User: The target is an HTH merR-type domain-containing protein.

Target sequence: MIPDPRDTAAADAADKFDDEHYPAYTMGRAAEMLGTTPGFLRSLDEAKLIEPQRSAGGHRRYSRYQLRIAARVRELVDQGTGLDAACRIVSLEDQLHEAQQLNADLRRSD

Starting minibinder: SKKEKLLKRLKKLITMAGEMYRTMIRRQEEAEAAKKKGKGKEKEAEEDAEDEKEAFEEHLPDFVAAISWNIKLLLSQ

Structure prediction before any mutation:
């Protein structure tokens, strides 16, 4: 029995919106959600911390993951941390979280 | 439970679609307002509205498909 292509496509569509890396948000919407400016978001692109995907029209599209990263960087910059240092701190925080999660998962699979 | 997870997912999907739609409408209203002012911001406002419309149109079929799929799963519980 061949799966209905409509059901497969619908399941895939639903998975996209659960994926924090799915690039759903315009730059304008992302800036609003973060309480910041498009200029700030562009500076993160220029620093190569956040490299948003481009739409067919060439417009930036941000994921929820990228918004979380941008929000954390903004917090550090507001506290007086330089942009490049803030980006590195946030990258290391994310790596630490991943390592902690992996360690916890390995213990459960014992 | 599985039913609770599906209901949460449906609420999230409907909220996301609604917010994207409302943002598109707001950008269009801002573009119209900028035309009335005529102070050189109308091009930027039009581009923002066009971008948001493009984003909404790109994602709308996926929202419909995802919502329909999750309703189907919920009814099968």

All structures and binding effects discussed here are computed, not measured.

What does F63L/L74I do for the binder?

Expert: The modelled interaction gets stronger, and this candidate becomes the baseline. In binder helix 2, L63 rests against target F17 as the phenylalanine did, so that contact needs no aromatic partner. Position 74 has no lasting target contact either way. F63L is the likelier cause, though the replacements are not tested separately.

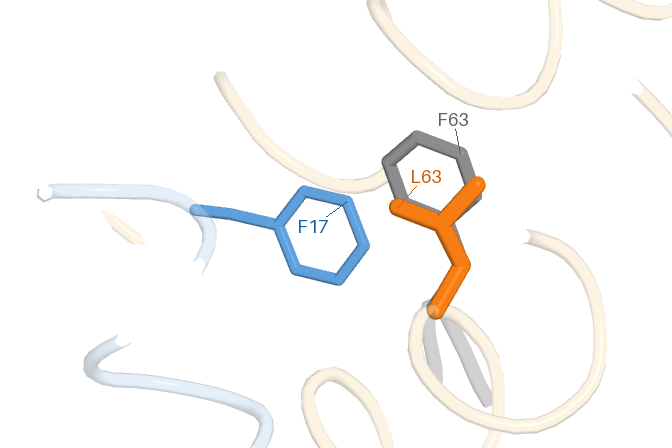
F63L beside target F17, with the old side chain gray, the new one orange and the target blue. Only one of the repeated predictions is pictured each time, with dashes for its possible hydrogen bonds; the text goes by what most predictions agree on, which may be fewer bonds.

User: What about H59N?

Expert: It is favored by the calculation and joins the baseline. The binder's asparagine keeps the histidine's hydrogen bond and packing with target Y22, while trading contact with target A24 for F17. A smaller polar side chain may fit better between these aromatic rings.

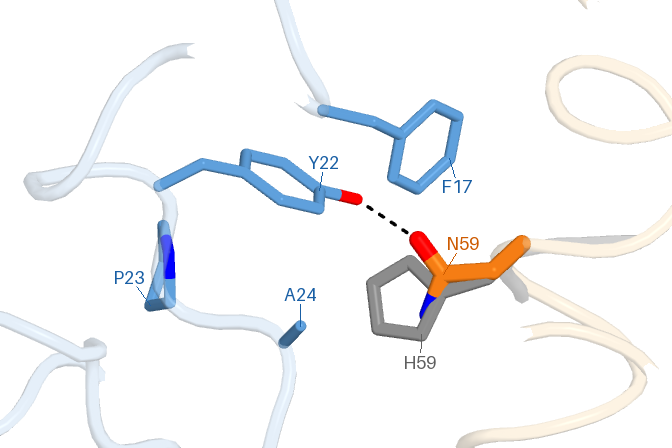
Binder H59N with target F17, Y22, P23 and A24.

User: How does L13A/E42G fare?

Expert: The modelled interaction is essentially unchanged, so the baseline stays. Shortening L13 in binder helix 1 removes its contact with target F17, while position 42 has no steady partner. Binder K12 gains a salt bridge to target D18, which might compensate, though it also nears the positive target R64.

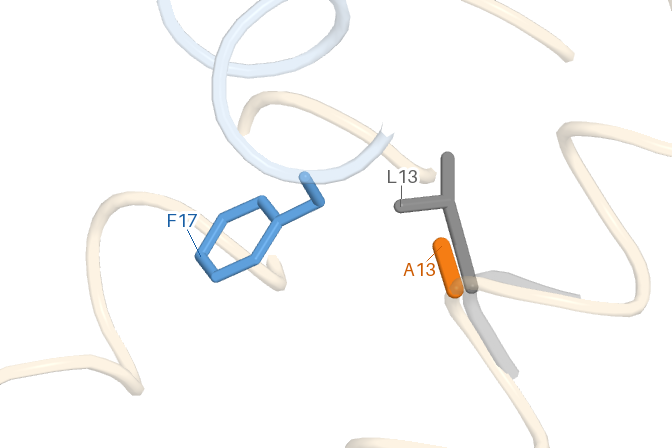
L13A next to target F17.

User: And L63I?

Expert: The calculation disfavors it, and L63 is kept. Isoleucine still touches target F17, but binder D62 stops packing against target K16. Branching close to the backbone may suit this helical position less well.

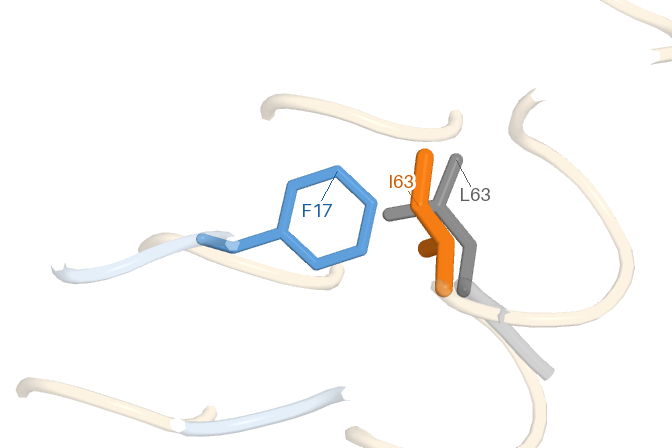
L63I next to target F17.

User: What happens with K12R?

Expert: The calculation is indifferent, and the baseline retains K12. Arginine reaches from helix 1 to form a salt bridge with target D18, where lysine has no stable contact. Binder R9 already pairs with that aspartate, so another positive charge may add little.

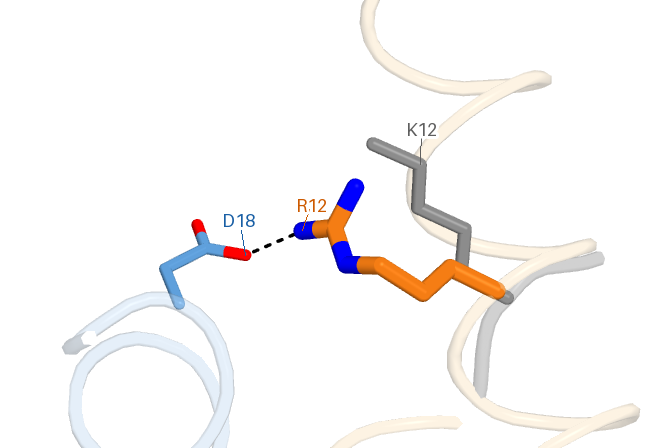
K12R with target D18.

User: What comes of E54I/D62S?

Expert: The modelled interaction gets weaker, so neither is adopted. Binder E54 forms hydrogen bonds to target S55, H59 and the G57 backbone, plus a salt bridge to target R61, none of which isoleucine can supply. Further along helix 2, serine exchanges D62's salt bridge with target K16 for a hydrogen bond and packs only against target F17. Either loss could matter.

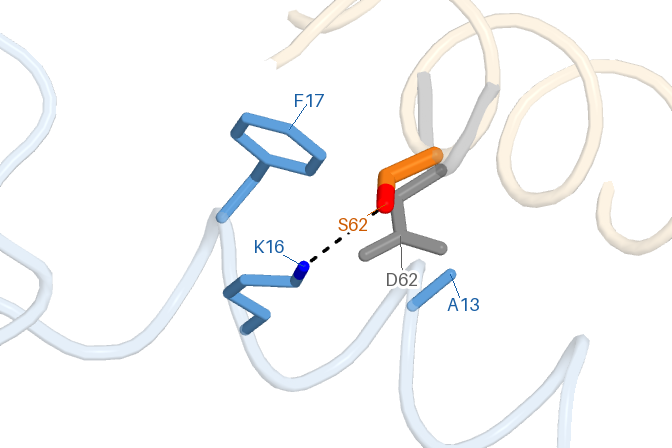
D62S with target A13, K16 and F17.

User: How about E52Q/K72A?

Expert: This candidate is strongly disfavored by the calculation and is dropped. The binder shifts to a different pose, with Q52 grazing target A85, whereas E52 packs against and hydrogen-bonds to target T26. Alanine also removes K72's salt bridge to target D7. Disturbing widely spaced anchors on helix 2 may explain the shift.

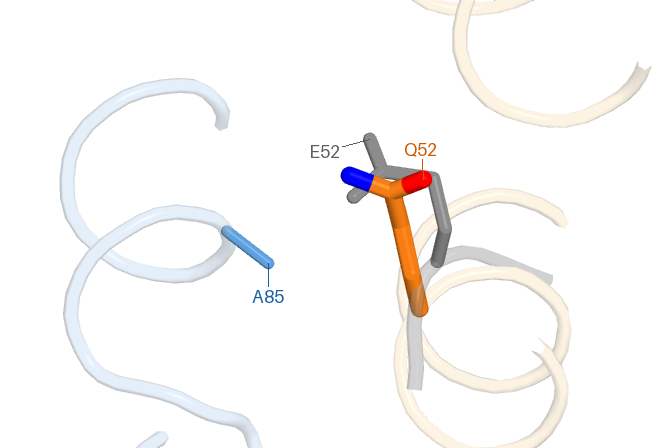
E52Q near target A85, with the old binder laid onto the new pose.

User: What is the effect of R9A/W69K?

Expert: A weaker modelled interaction results, and the baseline stands. Alanine gives up R9's salt bridges to target D15 and D18 and its hydrogen bond to the target A14 backbone. Binder W69 covers target D7, A10 and A11, whereas lysine only brushes that helix. Binder K72's pairing with target D7 disappears too.

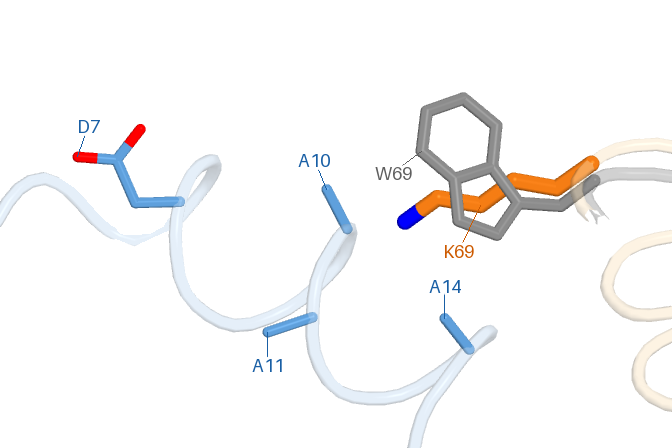
W69K with target D7, A10, A11 and A14.

User: And W69Y?

Expert: The modelled interaction holds about level, and W69 stays. Tyrosine lies against the same target residues, D7, A10 and A11, suggesting that either flat aromatic side chain can cover this alanine-rich surface.

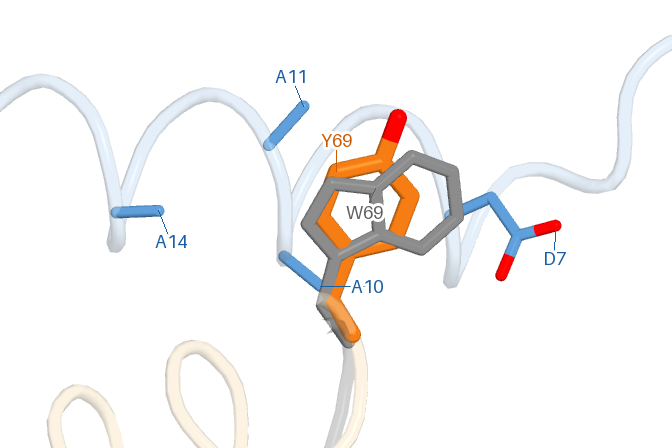
W69Y with target D7, A10, A11 and A14.

User: What does E54W do?

Expert: It is disfavored by the calculation and is not kept. Tryptophan makes only glancing contact with target R61 and loses the hydrogen bonds to target S55, G57 and H59. This lone replacement shows that E54 matters in itself, probably because bulk cannot substitute for a carboxylate at this polar site.

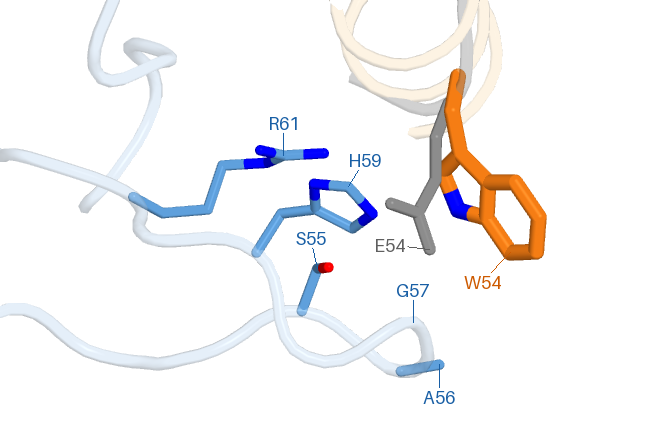
E54W with target S55, A56, G57, H59 and R61.

User: How does R9H/E19L turn out?

Expert: The modelled interaction weakens, leaving the baseline as it is. Histidine, shorter and mostly neutral, loses R9's salt bridges to target D15 and D18. Also in helix 1, leucine leans on target R29 but cannot pair with its charge as E19 does. Both remove charge complementarity, so the cause is not isolated.

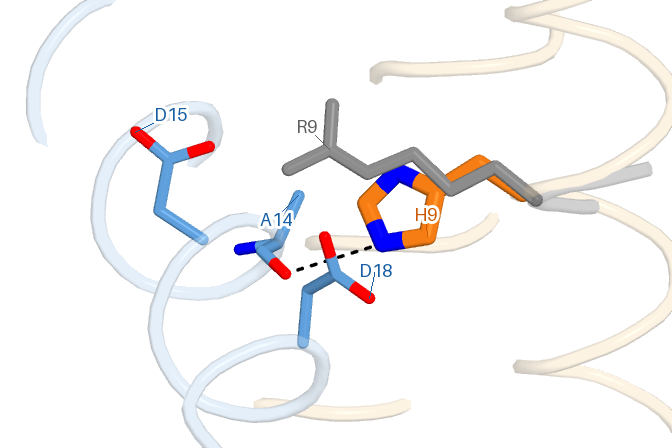
R9H with target A14, D15 and D18.

User: What about D51T?

Expert: The calculation disfavors this replacement, so D51 remains. Threonine preserves the packing against target T26 and H59 but lacks the salt bridge to target R61. The negative charge therefore appears to be what counts.

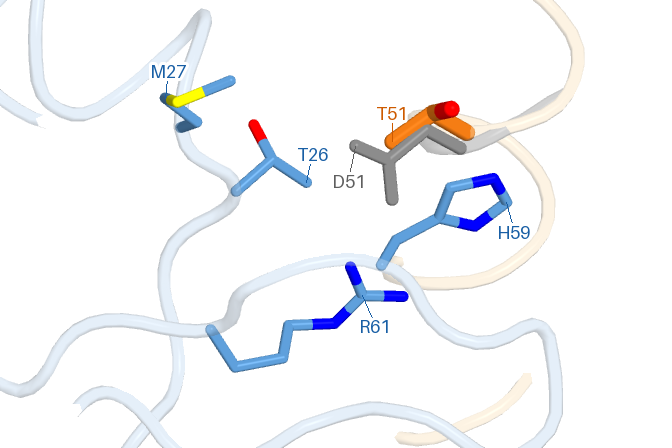
D51T with target T26, M27, H59 and R61.

User: And L63H/A66M?

Expert: The modelled interaction gets much weaker, and the candidate is set aside. Histidine puts a polar ring against target F17, which methionine now also reaches, beyond target A13 and A14. Binder R9 loses its hold on target A14 and D15, although binder L73 gains contact with target M1. Crowding and misplaced polarity may both contribute.

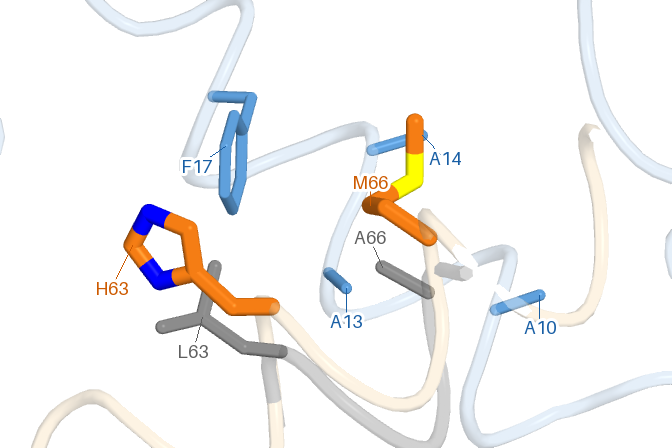
L63H/A66M with target A10, A13, A14 and F17.

User: What happens with A66V?

Expert: It is disfavored by the calculation, and A66 stays. Valine adds contact with target F17, but binder R9 loses its packing on target A14 and its salt bridge to target D15, and binder A65 leaves target A10. Like methionine, valine seems to wedge neighboring contacts apart.

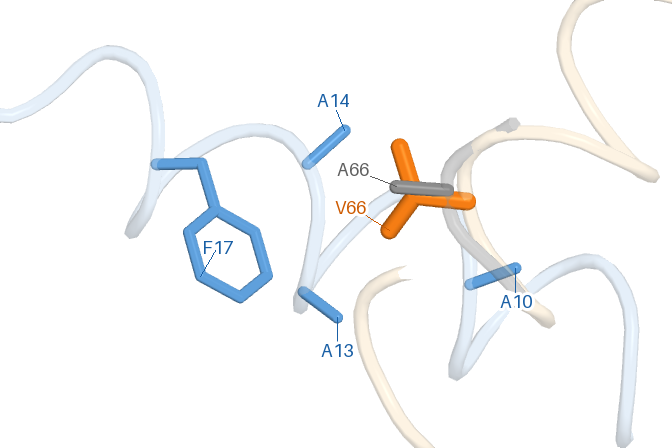
A66V with target A10, A13, A14 and F17.

User: How does I25V/E52N compare?

Expert: The calculation finds little difference, so neither is carried forward. Binder position 25 has no persistent target contact, and N52 keeps the hydrogen bond and packing with target T26. A charge thus seems unnecessary at 52, and its loss alone is unlikely to explain the E52Q/K72A result.

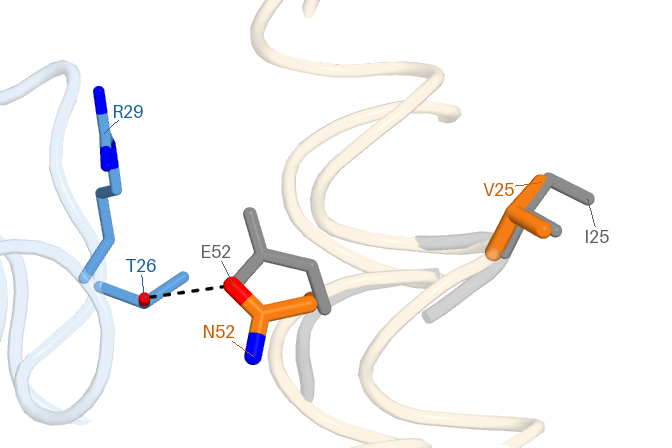
I25V/E52N with target T26 and R29.

User: What comes of A55L/N70D?

Expert: The modelled interaction gets stronger, and both enter the baseline. Binder A55 hardly reaches target T26 and R61, while leucine packs against both and against target A24. Position 70 only skims target A14 before and after. Filling the space at 55 is the plausible gain, though it is not isolated. It comes despite losing binder R9's hydrogen bond to target A14 and binder E58's salt bridge to target R61.

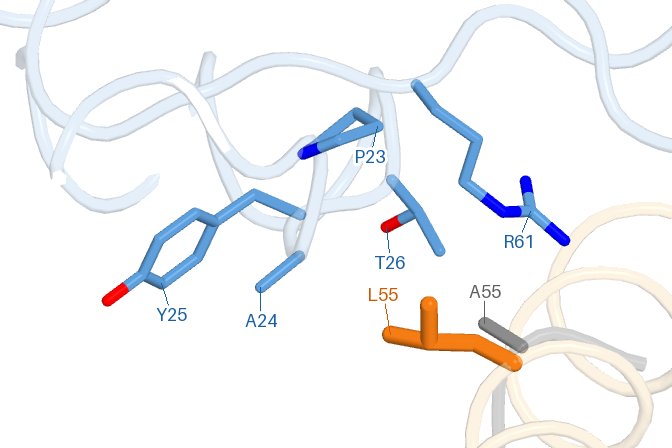
A55L with target P23, A24, Y25, T26 and R61.

User: And E54H/L55E?

Expert: The calculation strongly disfavors it, and it is not adopted. No reliable binding arrangement emerges, so new contacts cannot be described. Presumably histidine disrupts E54's polar network around target S55 and R61, while glutamate puts a charge where leucine packs against target A24 and T26.

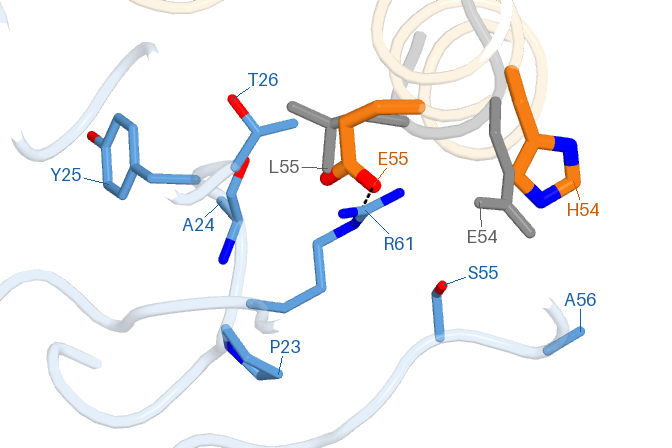
E54H/L55E with target residues including A24, T26, S55 and R61.

User: Which design is best overall, and what does this target want?

Expert: The best carries H59N/F63L/L74I together with A55L/N70D. Its modelled interaction is far stronger than the starting design's, and its interface is confidently predicted.

Final sequence: SKKEKLLKRLKKLITMAGEMYRTMIRRQEEAEAAKKKGKGKEKEAEEDAEDEKELFEENLPDLVAAISWDIKLILSQ

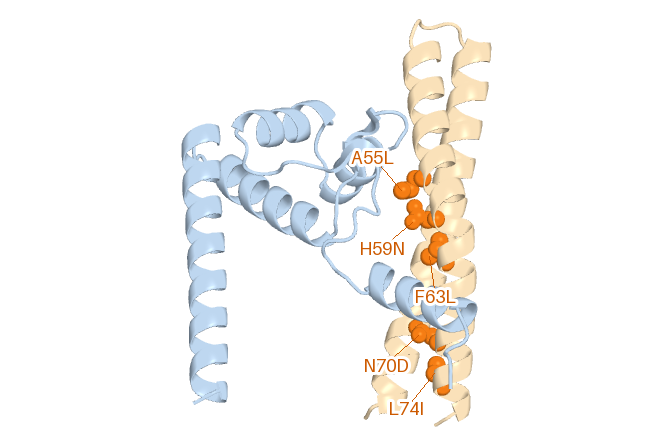
The final complex, with the target pale blue, the binder pale orange and side chains that differ from the start as orange spheres.

The predictions favor an interface carried mainly by binder helix 2. Acidic D51 and E54 face target R61 and its polar neighbors, with a hydrogen-bonding glutamate or asparagine at binder position 52 and, apparently, leucine at 55. Around target F17, they favor binder N59, leucine at 63 and a small alanine at 66. Tryptophan or tyrosine at binder position 69 covers the target's alanine-rich helix.

Binder R9, D62 and K72 supply complementary charges that look worth keeping, although that evidence comes from paired replacements. The predictions argue against removing the carboxylates at 51 or 54, placing isoleucine at 63, or enlarging 66, where an added contact comes at the expense of its neighbors.